# A minibinder for the tRNA-binding arm of valyl-tRNA synthetase

The binder covered a surface formed by two helices and their connecting loop, with a mix of hydrophobic and charged side chains. The target was a valyl-tRNA synthetase tRNA-binding arm domain-containing protein from the Terrabacteria group, possibly represented by just one domain. All structures and binding outcomes here were computed, and none was checked by experiment.

Target sequence: MLFMDRAELERELDRLKEELEDIKLERYFMLEKTSIHVPGHLRNKYDKEIGKIENRIEKVETELSLLL

Starting binder, with two helices: MNKKEIAEAIEAIKALERLKDRLENDIKELKEELKKHKKKGGSSEEEEKLIFLIIALIEADKEVVKEVEEAIKKLKKQ

Predicted complex (target, then binder):
């Protein structure tokens, strides 16, 4: 288990939130800017990746809440 | 176009370019899977159906790439 100090955790949280916004925009454009039915495998890949980022954010927020 | 509209178009183009790169990587991965199934000498009906599914997924991804490329072109013409 790697320990990060508060500043490192805050930077990682900012990075993850930016990454989450980016991938949500990609998903939005795929769903709204194509004229064809979006294949299920693409939807699943985006949903899985978004879930991974959200889980990592939750873990970093928890670690931040445990620091004083 | 005003500065806000130009900035929004630039961000949309960046997002669409990332989407394109992700789609092209998915196509690459599907093509690698297709090669694996062809090398196994898939002679069963089930194996042939899987091969057709993979080809259909590749073609679907290519259609999305075309739509993304057209959207990028429209934004760059503004």
């Amino acid at each position: 288990m790697l320990f990060m100090d508060r500043a490192e955790l805050e930077r990682e949280l900012d990075r993850l939130k930016e990454e989450l916004e980016d991938i949500k925009l990609e998903r939005y454009f795929m769903l709204e800017k194509t004229s064809i039915h979006v294949p299920g495998h693409l939807r699943n890949k985006y949903d899985k990746e978004i879930g991974k980022i959200e889980n990592r954010i939750e873990k970093v927020e928890t670690e931040l809440s445990l620091l004083l | 176009m005003n500065k806000k509209e130009i900035a929004e178009a630039i961000e949309a183009i960046k997002a669409l370019e990332r989407l394109k790169d992700r789609l092209e990587n998915d196509i690459k991965e599907l093509k690698e899977e297709l090669k694996k199934h062809k090398k196994k000498g898939g002679s069963s009906e089930e194996e042939e159906k899987l091969i057709f599914l993979i080809i259909a997924l590749i073609e679907a991804d290519k259609e999305v790439v075309k739509e993304v490329e057209e959207a990028i072109k429209k934004l760059k013409k503004q």

Each mutant was made from, and compared with, the best design up to that point, called the template.

## Around the target's F29 and H41

A12G/D61S changed one residue in each helix of the starting binder, which had no reliable pose from which to read contacts. Predicted affinity increased, and the mutant became the template. G12 just grazed the target's F29, and S61 its H41. Smaller side chains, or the loss of a charge, may have let the helices settle, but the two mutations were not tested separately.

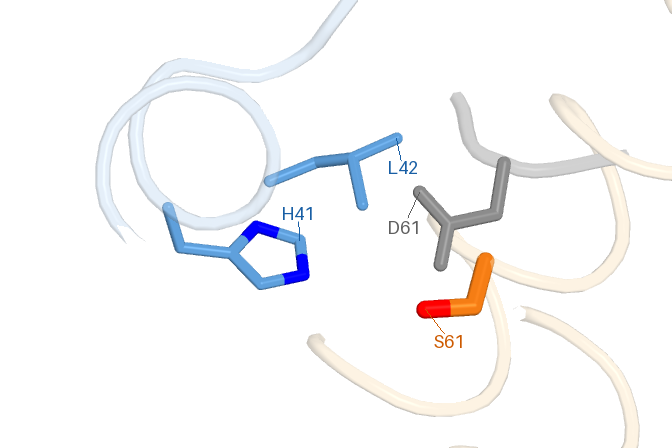
D61S near the target's H41 and L42, with the old side chain in gray, the new one in orange and target residues in blue. The close-ups each come from a single predicted structure, whose polar contacts are dashed; the text counts only contacts that most of the models share.

L16F replaced a helix 1 leucine that lay against the target's F29. Predicted affinity fell sharply, and the leucine stayed. The model could no longer place the binder with confidence, perhaps because a rigid ring fitted this spot less well than leucine.

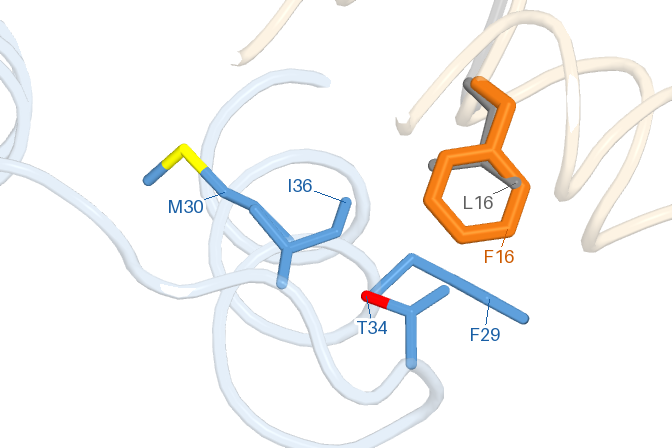
L16F with the target's F29, M30, T34 and I36.

L53S/L57V altered helix 2, where L57 touched the target's H41 and L53 had no consistent contact. The pair was predicted to improve binding and was carried forward. V57 still met H41, S53 stayed off the interface, and the binder's L16 gained a contact with the target's T34. Less bulk may have allowed closer seating, though either mutation could have been responsible.

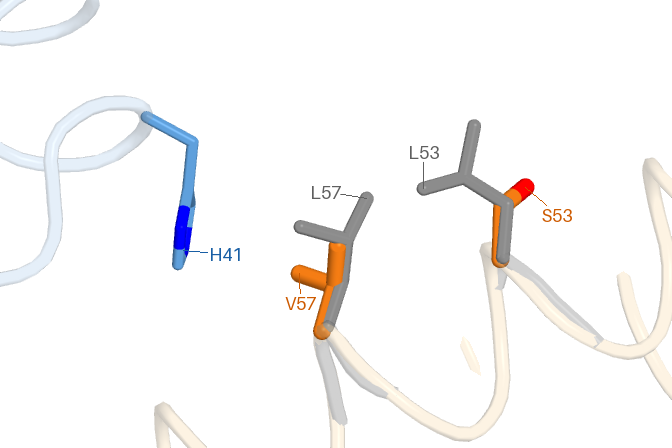
L57V and L53S, shown with the target's H41.

E11L exchanged a glutamate that rested on the target's L25. By the model, this mutant was more likely to bind, and it became the template. L11 packed against the target's F29, while the binder's A15 lost touch with the target's E26. A hydrophobic side chain probably suited the L25 and F29 patch better than a carboxylate.

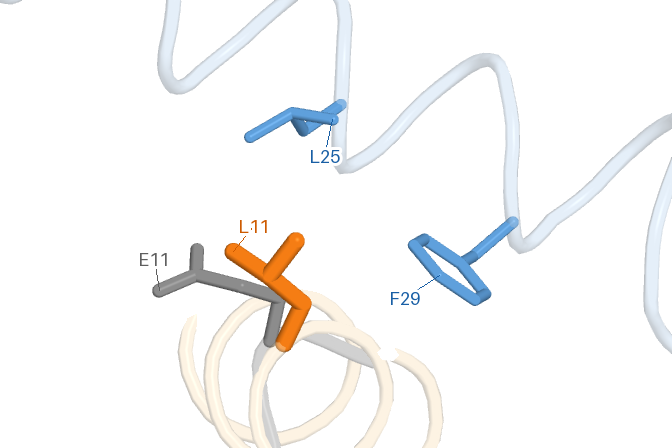
E11L beside the target's L25 and F29.

## Helix 1 along the target's first helix

In E8I/A15R, the original E8 touched the target's F29 and formed a salt bridge with its K33, while A15 sat against its L25 and F29. Predicted affinity was lower, so neither mutation was kept. The binder took a different pose, with I8 making no lasting contact and R15 pairing with the target's E21. The lost bridge or a long, charged residue on the hydrophobic patch could each explain the result.

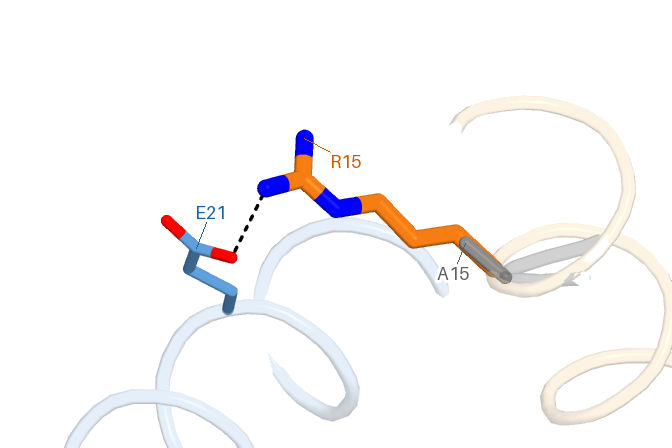
A15R and the target's E21, with the old binder laid onto the new pose.

L16M/L19K replaced two leucines: L16 contacted the target's F29 and T34, and L19 its M30 and Y46. The mutant was far less likely to bind, by the model, and was dropped. No dependable pose emerged. Burying a lysine among hydrophobic residues was a plausible cost, although the methionine may have contributed.

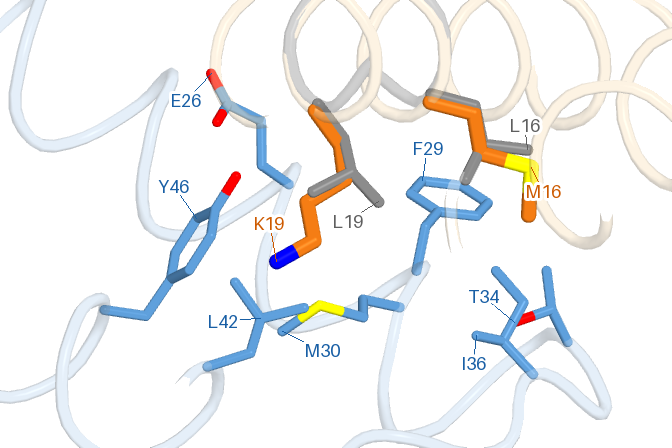
L19K and L16M laid onto the earlier design's pose, near the target's E26, F29, M30, T34, I36, L42 and Y46.

R18K/S61T changed an arginine that formed salt bridges with the target's D22 and E26, and a serine that brushed its H41. The pair was predicted to diminish binding greatly, leaving the template as it was. K18 still bridged to D22 but merely touched E26, and T61 remained at the fringe of H41. Arginine's broad charged group may have spanned both acids better, but the threonine's share was unknown.

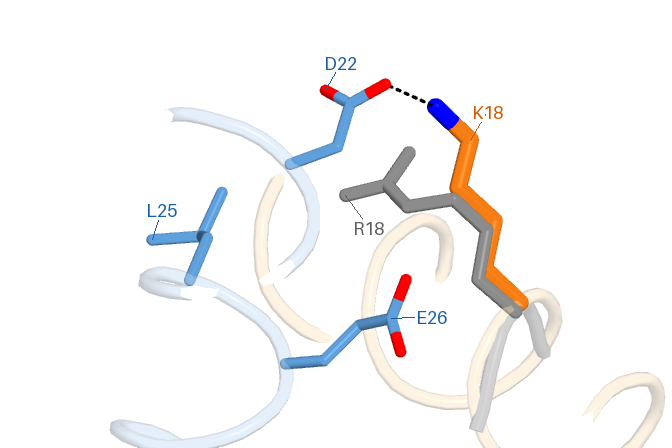
R18K facing the target's D22, L25 and E26.

L16F was tried on the current template, where L16 touched both F29 and T34 of the target. Predicted affinity again decreased steeply, and the mutation was discarded. The pose became uncertain once more, suggesting that the intervening mutations had not made room for the ring.

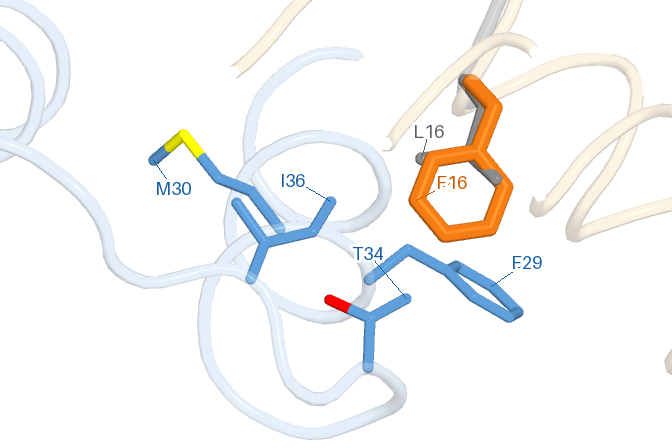
L16F among the target's F29, M30, T34 and I36.

## Helix 2 at H41 and the target's loop

V57K replaced the valine lying against the target's H41. Predicted affinity was much lower, so valine was retained. K57 still reached H41, and the binder's A60 gained the target's P39, but on helix 1, E8 lost the target's F29 and K33, and L16 lost its T34. The long, charged side chain may have nudged the whole binder out of position.

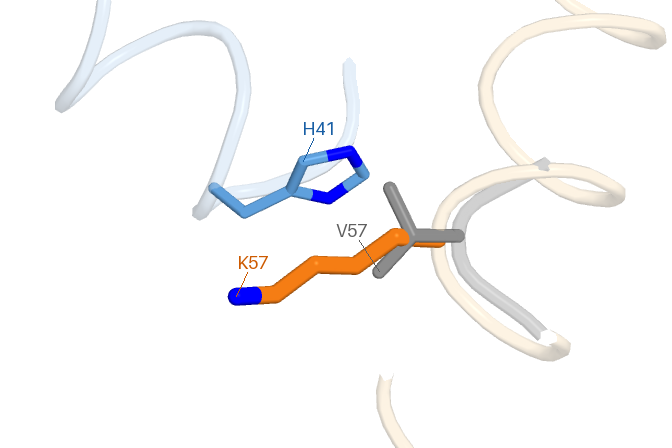
V57K against the target's H41.

E67D shortened a glutamate that packed against the target's I36 and H37 and hydrogen-bonded to H37, including its backbone. This was predicted to impair binding severely and was not adopted. D67 touched only I36, and several helix 1 contacts shifted. Since the charge was unchanged, the likely problem was reach: aspartate, one methylene shorter, made no hydrogen bonds to the loop.

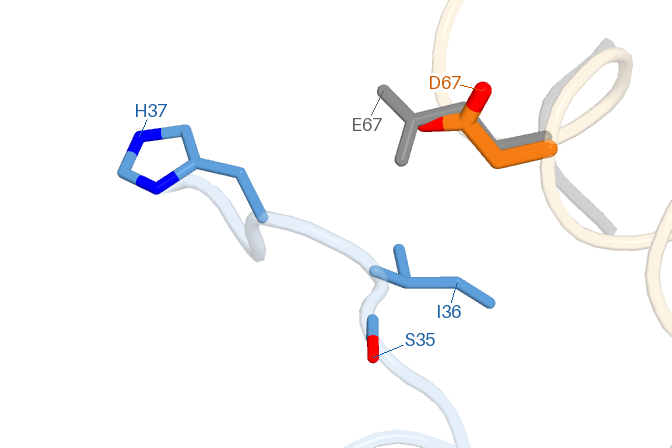
E67D next to the target's S35, I36 and H37.

## Around the target's M30, T34 and I36

L19A trimmed the leucine that contacted the target's M30 and Y46. The mutation was predicted to boost binding and entered the template. A19 lay against the target's E26 and M30, and the binder's L16 and V68 now reached M30 too. In exchange, L11, L16 and R18 stopped packing against the target's F29, T34 and E26, respectively. The small side chain seemingly let both helices close around M30.

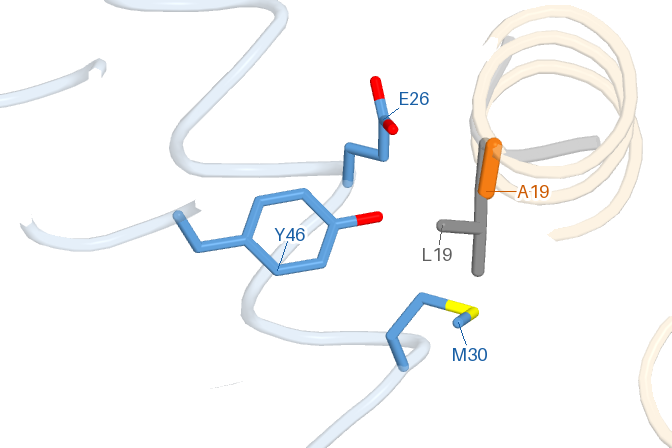
L19A with the target's E26, M30 and Y46.

L16F/E67Q changed L16, now against the target's F29 and M30, and E67, which touched its I36 and H37 and bonded to the H37 backbone. Predicted affinity decreased, and the template stood. F16 reached the target's F29, M30, T34 and I36, while the binder's V68 lost I36. Q67 kept I36 and the backbone bond but no longer packed against H37. The ring may have crowded out V68, though glutamine's effect was not isolated.

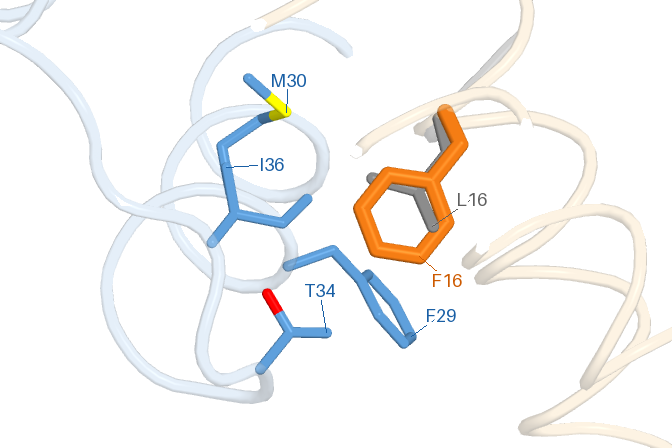
L16F surrounded by the target's F29, M30, T34 and I36.

K49A/A71V altered a lysine with no regular target contact and an alanine that touched the target's T34. Predicted affinity was essentially unchanged, and the mutations were not carried forward. A49 stayed clear of the target, and V71 met its I36 instead of T34. One small contact had apparently been traded for an equivalent one.

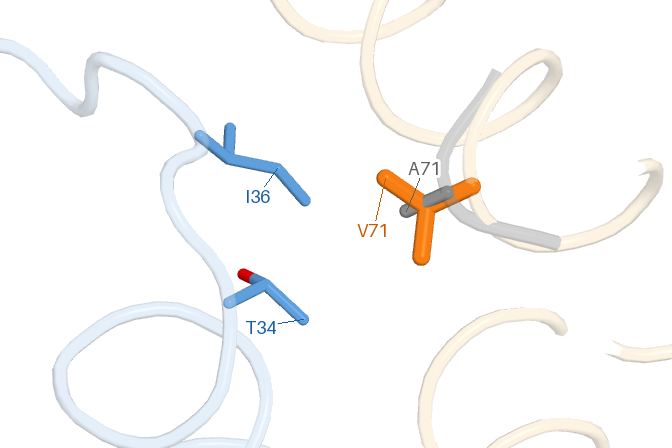
A71V near the target's T34 and I36.

## Helix 1 from L25 across to the target's K45

L11F/D26G replaced a leucine that now rested on the target's L25 and an aspartate paired with its K45. Predicted affinity dropped a long way, and both residues were left as before. The mutant had no trustworthy pose. Glycine removed the bridging charge and could have loosened the helix, but the added bulk at position 11 may also have mattered.

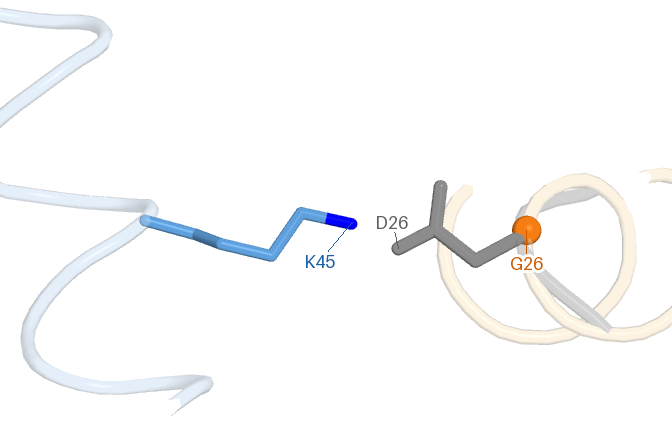
D26G laid onto the earlier design's pose, with the target's K45.

E8Q/D26W neutralized two acids that formed salt bridges, E8 with the target's K33 and D26 with its K45. By the model, binding became much less likely, and the mutant was set aside. Q8 made no stable contact, W26 lay on the target's K45 and Y46, and the binder's E29 took over the pairing with K45. These new contacts apparently did not make up for the original bridges, whose separate values remained unknown.

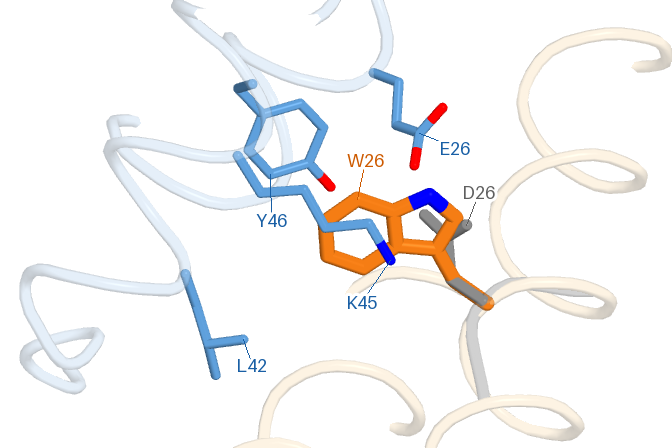
D26W with the target's E26, L42, K45 and Y46, the old binder laid onto the new pose.

L16F was tested alone on the template carrying A19, with L16 against the target's F29 and M30. It was predicted to impair binding, so leucine remained. F16 added the target's T34 and I36, but the binder's A15 lost the target's L25, and V68 lost I36. The penalty was milder than on templates with L19, perhaps because alanine left more room, yet the ring still seemed to displace its neighbors.

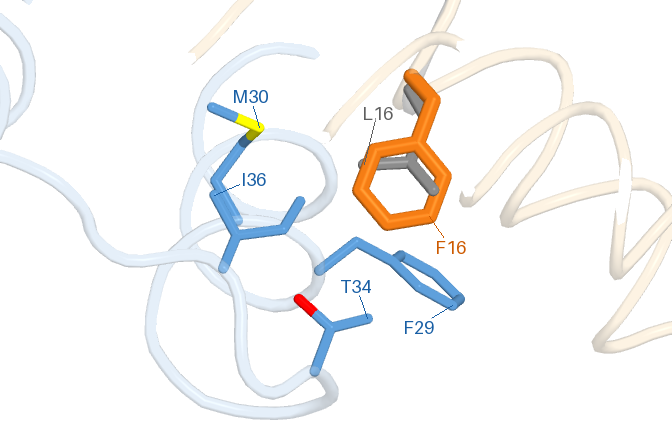
L16F on the A19 template, with the target's F29, M30, T34 and I36.

## The interface as a whole

The best design carried E11L/A12G/L19A/L53S/L57V/D61S. It had a confidently modelled interface and far higher predicted affinity than the start.

Final sequence: MNKKEIAEAILGIKALERAKDRLENDIKELKEELKKHKKKGGSSEEEEKLIFSIIAVIEASKEVVKEVEEAIKKLKKQ

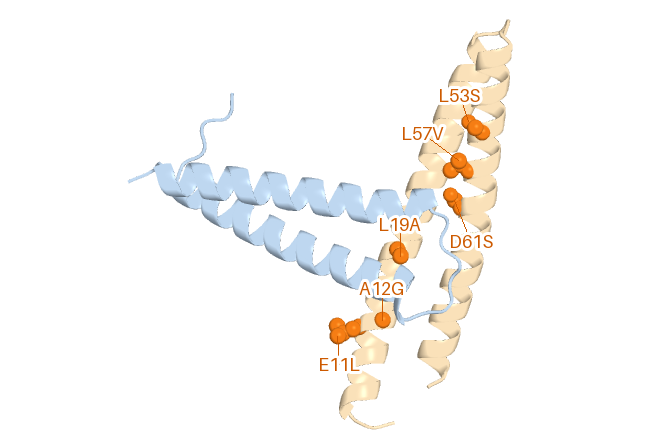
The whole final complex, with the target in pale blue, the binder in pale orange and side chains that differ from the start as orange spheres.

The predictions favored small to medium hydrophobic side chains over the target's L25, F29 and M30: the binder's L11, A15, L16 and A19. On helix 2, V57 covered the target's H41, V64 its P39 and L42, and V68 its M30 and I36. The binder's E67 supplied an acceptor long enough to reach the target's H37 backbone.

Around this core, the favored design placed acids at positions 8 and 26 opposite the target's K33 and K45, and arginines at 18 and 22 opposite its D22 and E26. Support for these charges was less direct, since they were changed only in double mutants or not at all.

The predictions argued against phenylalanine at 16, lysine at 57 and aspartate at 67, and more tentatively against long, charged residues at 15 and 19. Overall, they favored a compact hydrophobic face with matching charges at its rim over added bulk, even bulk that touched more of the target.